# Substitutions in an antibody Fv against a YggU family protein

The target is a YggU family protein from Candidatus Woesearchaeota.

Target sequence: MDAGKLSQEKQIRIIVKPNAKETKIIGIDEARNALRVDVAAPADKDKANKEVIKFFSRLLKKRVGIAHGLRSKEKILRVMD

Starting Fv, numbered sequentially along each chain: VH: QVQLQESGAEVMKPGASVKISCKATGYTFTSHLMEWVKQRPGHGLEWIGEIDPKRGTAYYNEKFKGKATFTADTSSNTAYMQLSSLTSEDSAVYYCARESRGFAYWGQGTTLTVSS VL: DIELTQSPATLSVTPGDSVSLSCRASQSVDDYLHWYQQKSHESPRLLIKYATELASGIPSRFSGSGSGTDFTLSINSVETEDFGMYFCQQALMAPYTFGGGTKLEIK

Modelled complex:
């Protein structure tokens, strides 16, 4: 996965699978133009959301928030700066 | 000298629609998200949503879904917000703002008055 | 939605006083908290970004502190131009909510 190209985007669509052993990008859903992401956090929406933010902030070396889908497996990340 | 210039004040009747514009100068229009904010006495500042001018994709506060619609015209460097089915609750000042590590640049505000 | 509670609602001071304004979040927003000033009939002005970073062009008498749920905006030696409304805003999770504001007014 090219983190440099991802960090150029202002918004990133992802599809989350919670309760994974580790948080990682596992592929691309071409039909939805979204990243499939395993999330090492319970299905609890708040915990999964915080894990997603932490992971992508570290990966992209930029601040990341959630613009949409707080209670959904499909989420839109806002990439800041 | 980033500048956001909004369209002028509007007086509208209930049930009508209005389109507020926000013309951006002094930066590459497609390089930043554009934000929309409502300010009404007694209700403070409310985030309506944002649009990515490069892709034309918009995301809304659930409270404003069905009320607000965002578009962006990259040929004129102008963002638009349309408010539909107006009621007196829509009377407010509306701001556009550019997102860049916070809302660093704001339009001057557009006052909308909805009266019967 | 993440609720932001600002206190006090009104602060009456004389120029030269030092003051602190509080913003409390209903859940942690880490350091994703911004502060804005708004004077009568003006657009908001960004003061502090990410809890502690002074925005461009803002005088050093302004400072921010805190993380998680408790945040403070401090003004060292208030000047007459500082009177107005102050709002916090969280930027971690949409909707990007604002606090209800603190009015800083002359005593």
């Amino acid at each position: 996965m090219d983190a440099g190209k991802l960090s150029q985007e202002k918004q990133i669509r992802i599809i989350v699978k919670p309760n994974a052993k580790e948080t990682k990008i596992i592929g691309i859903d071409e039909a939805r133009n979204a990243l499939r992401v395993d999330v090492a956090a319970p299905a609890d929406k708040d915990k999964a959301n915080k894990e997603v933010i932490k992971f992508f902030s570290r990966l992209l070396k930029k601040r990341v928030g959630i613009a949409h889908g707080l209670r959904s497996k499909e989420k839109i990340l806002r990439v800041m700066d | 000298q980033v500048q956001l210039q909004e369209s002028g004040a509007e007086v509208m009747k209930p049930g009508a629609s209005v389109k507020i514009s926000c013309k951006a100068t002094g930066y590459t229009f497609t390089s930043h998200l554009m934000e929309w904010v409502k300010q009404r006495p007694g209700h403070g500042l409310e985030w309506i949503g944002e649009i990515d001018p490069k892709r034309g994709t918009a995301y809304y506060n659930e409270k404003f879904k069905g009320k607000a619609t965002f578009t962006a015209d990259t040929s004129s460097n102008t963002a638009y917000m349309q408010l539909s089915s107006l009621t007196s609750e829509d009377s407010a000042v509306y701001y556009c703002a550019r997102e860049s590590r916070g809302f660093a640049y704001w339009g001057q505000g557009t006052t909308l008055t909805v009266s019967s | 939605d993440i609720e932001l509670t600002q206190s006090p609602a009104t602060l009456s001071v004389t120029p030269g006083d030092s003051v602190s304004l509080s913003c409390r979040a209903s859940q942690s927003v880490d350091d994703y908290l911004h502060w804005y000033q708004q004077k009568s009939h003006e657009s908001p002005r960004l003061l502090i970004k990410y809890a502690t970073e002074l925005a461009s062009g803002i005088p050093s008498r302004f400072s921010g502190s805190g993380s998680g749920t408790d945040f403070t905006l401090s003004i060292n030696s208030v000047e007459t131009e500082d009177f107005g409304m102050y709002f916090c805003q969280q930027a971690l999770m949409a909707p990007y909510t604002f606090g209800g504001g603190t009015k800083l007014e002359i005593k």

All structures and outcomes here are computed predictions, with no laboratory measurement behind them.

## Trial 1: VL Asp31Glu

Relative to the starting design, the initial baseline, VL Asp31Glu makes the predicted interaction weaker. VL Asp31 forms a salt bridge with target Arg63. Glutamate keeps the charge but adds a methylene, so reach may matter, although the variant has no reliable pose in which to check this. The baseline stays.

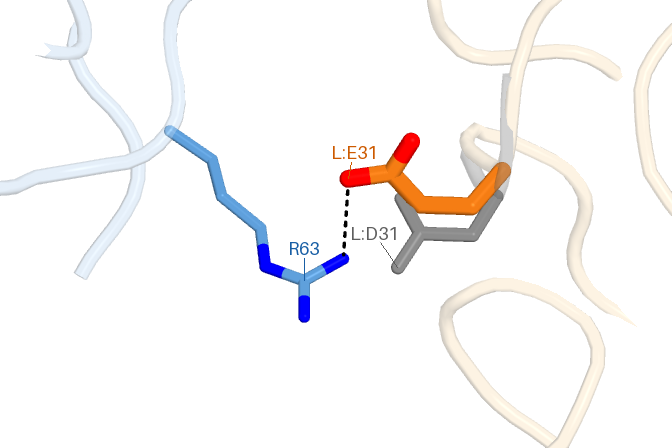
VL Asp31Glu beside target Arg63, with the old side chain gray, the new one orange and the target blue. Only one of the repeated predictions is pictured each time, with dashes for its possible hydrogen bonds; some don't hold up in repeat predictions, and the text doesn't count them.

## Trial 2: VL Tyr50Lys

The expected effect of VL Tyr50Lys on affinity is detrimental. The tyrosine lies against target Arg63, and lysine would bring a positive charge close to another. Repulsion is plausible but only inferred, since the variant cannot be placed with confidence. The substitution is dropped.

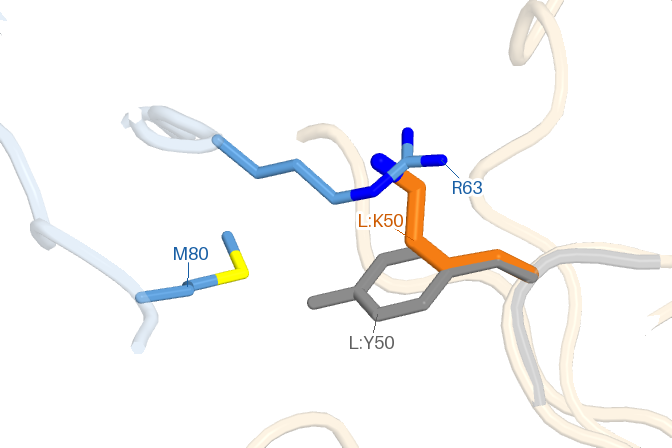
VL Tyr50Lys laid onto the baseline pose, with target Arg63 and Met80.

## Trial 3: VL Met93Tyr

Modelling suggests that VL Met93Tyr greatly enhances recognition of the target. Methionine contacts target Asn49, Ile53 and Leu70; tyrosine keeps these and also reaches target Lys50 and Ile66. The broad ring probably fills this partly hydrophobic patch beside the helix more completely. The gain comes despite losses elsewhere, including the salt bridge from VH Glu99 to target Arg78. This variant becomes the baseline.

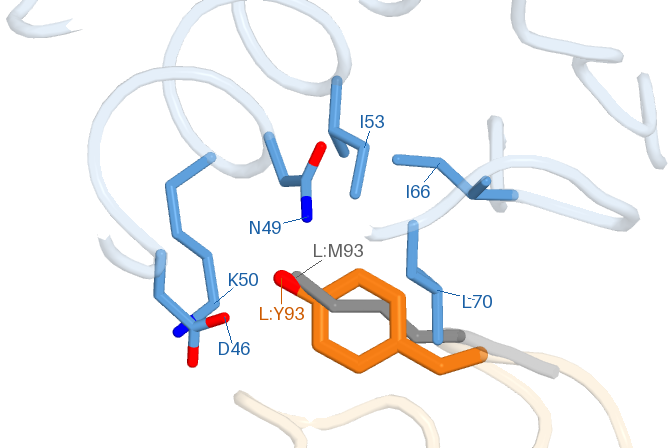
VL Met93Tyr among target Asp46, Asn49, Lys50, Ile53, Ile66 and Leu70.

## Trial 4: VH Leu33Phe and VL Asp31Glu

Here VH Leu33Phe and VL Asp31Glu are examined together. Predicted binding is sharply diminished. In the baseline, VH Leu33 sits against target Lys10, Gln11 and Arg78, while VL Asp31 pairs with target Arg63. The variant yields no dependable pose. Phenylalanine may crowd its site, but VL Asp31Glu is already unfavorable in trial 1, so the ring's share is unknown. Neither is kept.

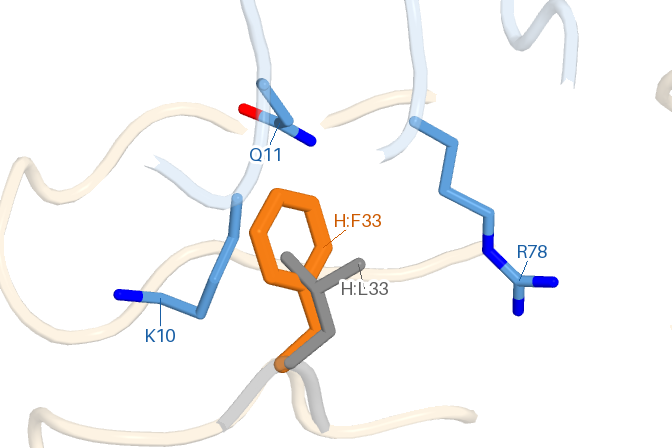
VH Leu33Phe laid onto the baseline pose, with target Lys10, Gln11 and Arg78.

## Trial 5: VL Tyr96Leu

In the VL Tyr96Leu variant, the binder's modelled hold on the target is stronger. Both side chains rest against target Arg78. The tyrosine's hydrogen bond to the backbone of target Ile66 has been absent since trial 3, so removing the hydroxyl may cost little. VH Asp52 gains contact with target Gln11, while VH Leu33 and VH Glu99 lose contact with target Arg78. These shifts do not clearly explain the gain. Leucine joins the baseline.

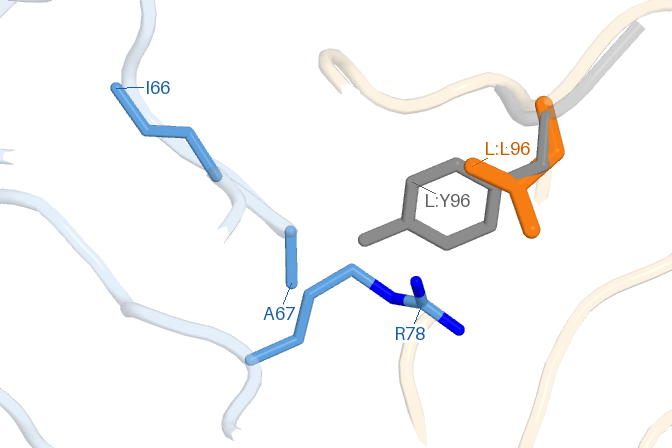
VL Tyr96Leu with target Ile66, Ala67 and Arg78.

## Trial 6: VL Tyr32Met

For the VL Tyr32Met variant, computed affinity declines steeply. This CDR-L1 tyrosine touches target Arg63, Val64 and Met80 and hydrogen-bonds to the Val64 backbone. Methionine retains the arginine and methionine neighbors but loses target Val64 entirely, suggesting that the ring's shape, its hydroxyl or both matter. Tyrosine stays.

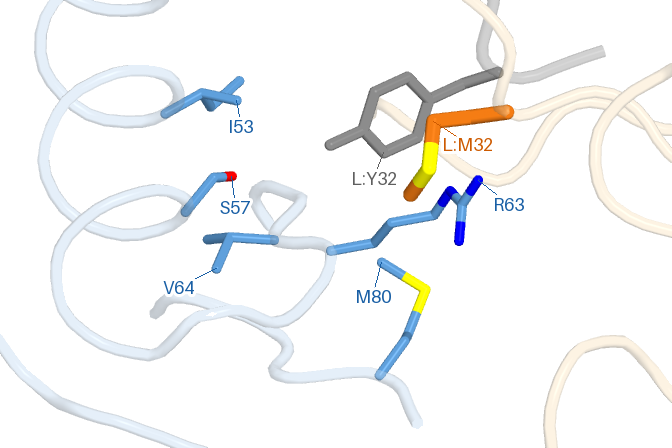
VL Tyr32Met with target Ile53, Ser57, Arg63, Val64 and Met80.

## Trial 7: VH Asp52Ser

Relative to the baseline, VH Asp52Ser makes the predicted interaction neither appreciably stronger nor weaker. Serine preserves contact with target Gln11 and removes a negative charge near target Glu9, which gains a salt bridge to VH Lys54. However, VH Ser31 loses its backbone hydrogen bond to target Lys10, and the changes may cancel. The baseline keeps aspartate.

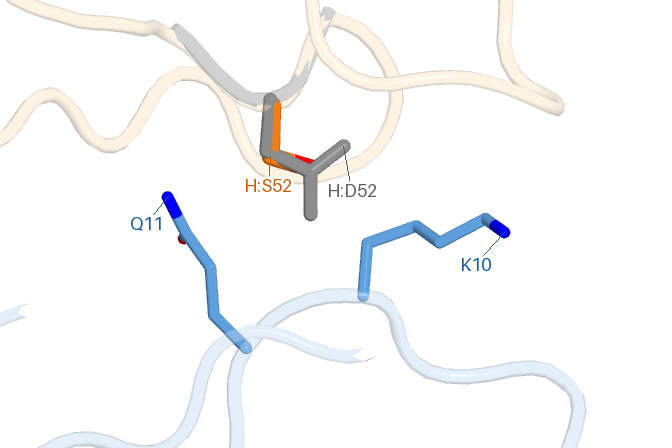
VH Asp52Ser with target Lys10 and Gln11.

## Trial 8: VL Tyr50Gln and VL Ala91Ser

The expected effect of VL Tyr50Gln with VL Ala91Ser on affinity is beneficial. Glutamine maintains the contact with target Arg63. VL Ala91 only grazes target Arg78 and Met80, whereas VL Ser91 makes a backbone hydrogen bond to that arginine. VH Glu99 also recovers its salt bridge to target Arg78, and VH Ser100 gains a backbone hydrogen bond with target Asp81. A better organized polar network may explain the gain, though neither substitution can be credited alone. Both enter the baseline.

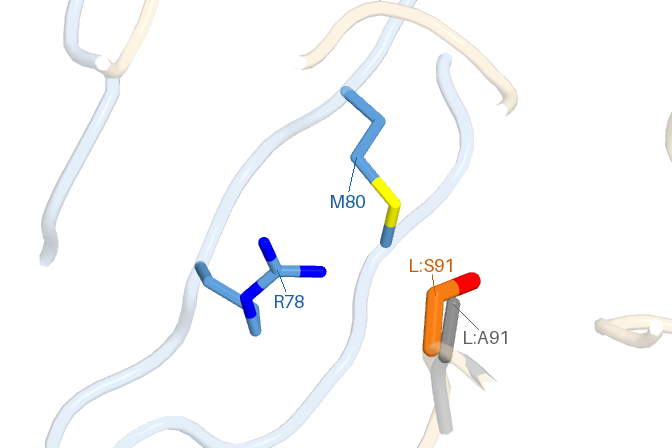
VL Ala91Ser with target Arg78 and Met80.

## Trial 9: VL Tyr93Asn

Modelling suggests that VL Tyr93Asn hinders recognition of the target. Of the patch that tyrosine covers, the small polar amide reaches only target Leu70. VL Ser28 and VL Asp30 also lose contacts with target Lys50, so the ring may help position that lysine for CDR-L1. The baseline is unchanged.

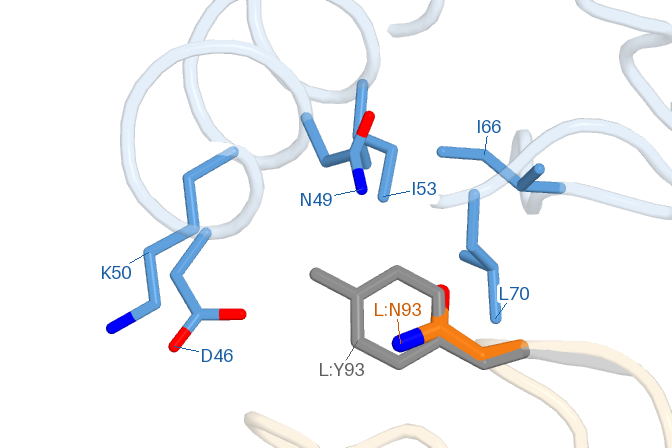
VL Tyr93Asn with target Asp46, Asn49, Lys50, Ile53, Ile66 and Leu70.

## Trial 10: VH Glu99Ile and VL Ser91Ile

This trial combines VH Glu99Ile and VL Ser91Ile. Computed binding is greatly diminished. Both isoleucines touch target Met80, but target Arg78 loses its salt bridge from VH Glu99, its hydrogen bond from VL Ser91 and its salt bridge from VH Glu35. Hydrocarbon side chains probably leave the arginine's charge poorly compensated, though their separate effects are unresolved. Both are discarded.

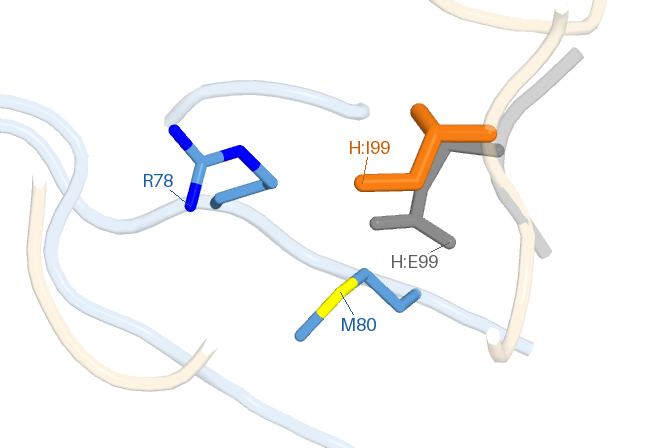
VH Glu99Ile with target Arg78 and Met80.

## Trial 11: VL Tyr93Glu

In the VL Tyr93Glu variant, the binder's predicted hold is weaker. Glutamate forms a new salt bridge with target Lys45 and still touches target Leu70, but gives up the rest of the patch. CDR-L1 contacts with target Lys50 fall away again. The new ion pair apparently cannot replace the ring's packing, and tyrosine is retained.

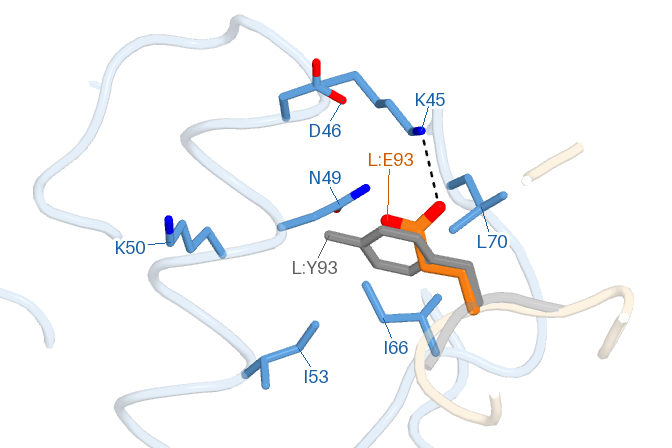
VL Tyr93Glu with target Lys45, Asp46, Asn49, Lys50, Ile53, Ile66 and Leu70.

## Trial 12: VL Tyr93Pro

For the VL Tyr93Pro variant, modelled affinity declines sharply. Proline contacts only target Leu70, and the pose shifts, breaking the bonds from VH His32 to target Asp81 and from VH Glu35 to target Arg78. Beyond the lost packing, proline may distort CDR-L3, where the flanking VL Leu92 and VL Ala94 pair with the backbone of target Ile66. The baseline stands.

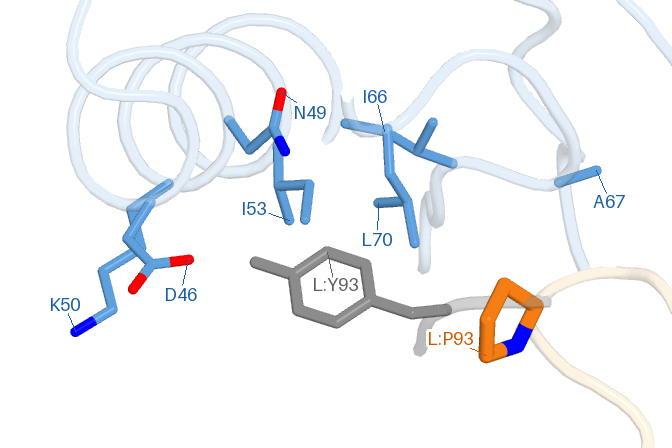
VL Tyr93Pro with target Asp46, Asn49, Lys50, Ile53, Ile66, Ala67 and Leu70.

## Trial 13: VL Tyr93Ile and VL Leu96Phe

Relative to the baseline, VL Tyr93Ile with VL Leu96Phe makes the predicted interaction much weaker. Isoleucine merely brushes target Ile53 and Ile66, while phenylalanine keeps target Arg78 and adds target Ala67. VH loses backbone hydrogen bonds to target Lys10, Gln11 and Asp81. The lost tyrosine packing is a likely contributor, but the phenylalanine's role is not isolated. Neither is carried forward.

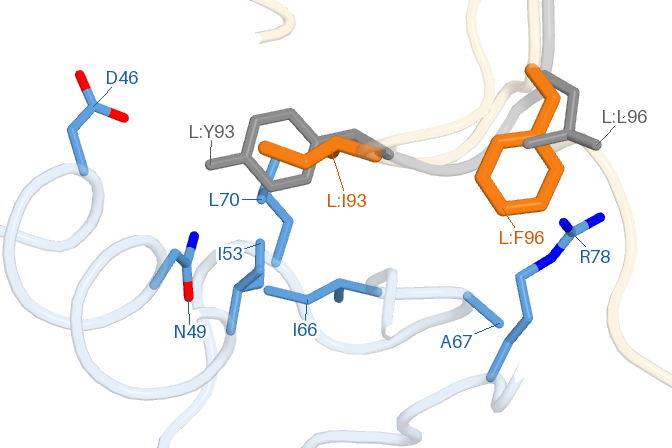
VL Tyr93Ile and VL Leu96Phe with target Asp46, Asn49, Ile53, Ile66, Ala67, Leu70 and Arg78.

## Trial 14: VL Gln50Ile

Essentially no effect on affinity is expected from VL Gln50Ile. Isoleucine lies against target Arg63, as glutamine and tyrosine do. Taken with trial 2, this suggests that the CDR-L2 position accepts varied neutral side chains but disfavors a positive one. Glutamine remains.

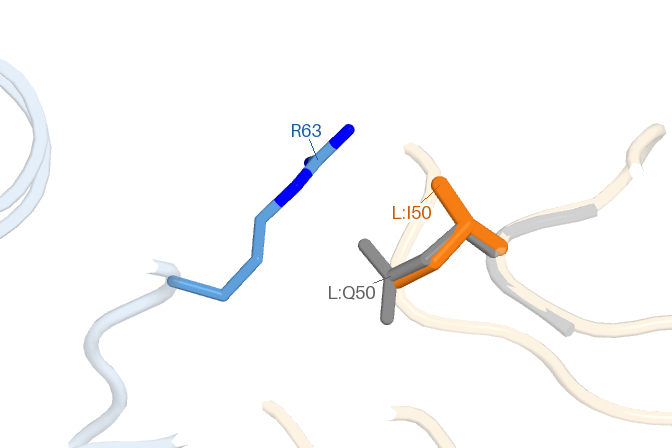
VL Gln50Ile beside target Arg63.

## Trial 15: VL Leu92Phe and VL Leu96Ala

Modelling suggests that VL Leu92Phe with VL Leu96Ala severely hinders recognition of the target. In the baseline, VL Leu92 contacts target Ile53 and pairs with the backbone of target Ile66, while VL Leu96 meets target Arg78. Phenylalanine might crowd one site and alanine leave a gap at the other, but no trustworthy pose emerges to support either idea. Both are dropped.

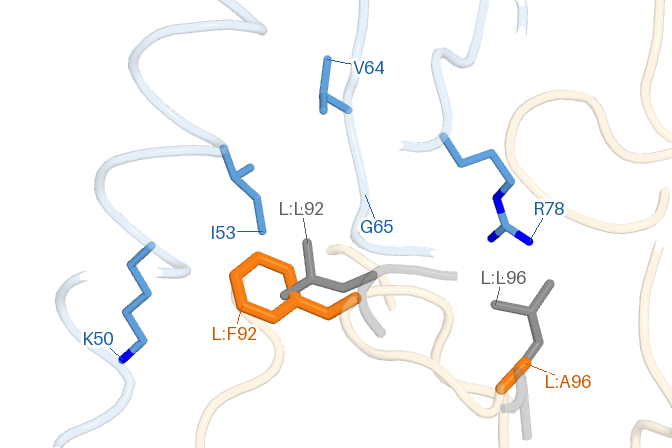
VL Leu92Phe and VL Leu96Ala with target Lys50, Ile53, Val64, Gly65 and Arg78.

## The resulting design

The best design overall is the baseline from trial 8, carrying VL Tyr50Gln, Ala91Ser, Met93Tyr and Tyr96Leu. Its interface is confidently modelled, and its predicted binding is far better than the starting design's.

Final sequence: VH: QVQLQESGAEVMKPGASVKISCKATGYTFTSHLMEWVKQRPGHGLEWIGEIDPKRGTAYYNEKFKGKATFTADTSSNTAYMQLSSLTSEDSAVYYCARESRGFAYWGQGTTLTVSS VL: DIELTQSPATLSVTPGDSVSLSCRASQSVDDYLHWYQQKSHESPRLLIKQATELASGIPSRFSGSGSGTDFTLSINSVETEDFGMYFCQQSLYAPLTFGGGTKLEIK

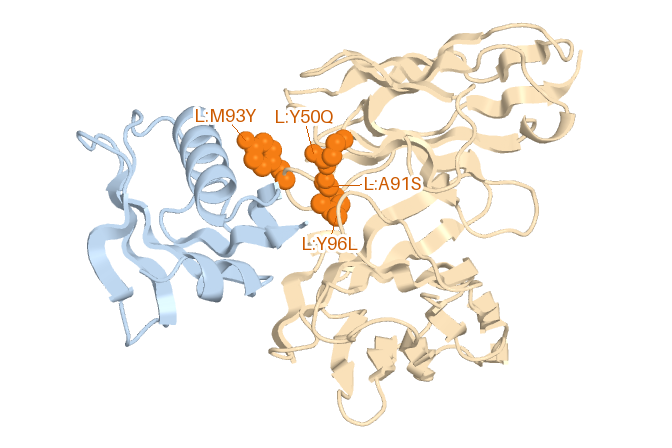
The whole final complex, with the target pale blue, the binder pale orange and side chains that differ from the start as orange spheres.

## What this target wants from a binder

The predictions favor tyrosine at VL 93, covering target Asn49, Lys50, Ile53, Ile66 and Leu70, and at VL 32, reaching the backbone of target Val64. Every alternative tried at these positions fares worse, though no other aromatic residue is tested.

Around target Arg78, the favored design combines acidic partners (VH Glu35, Glu50 and Glu99) with a small serine at VL 91 and leucine at VL 96. Near target Arg63, the predictions favor aspartate over glutamate at VL 31 and a neutral residue at VL 50. The best design also preserves the backbone pairing of VL Leu92 and Ala94 with target Ile66.

The predictions argue against lysine at VL 50, proline at VL 93, trading that position's ring for a salt bridge, and making VH 99 and VL 91 hydrophobic together. Phenylalanine at VH 33, VL 92 or VL 96 appears only in unfavorable pairs, so the case against each is less certain.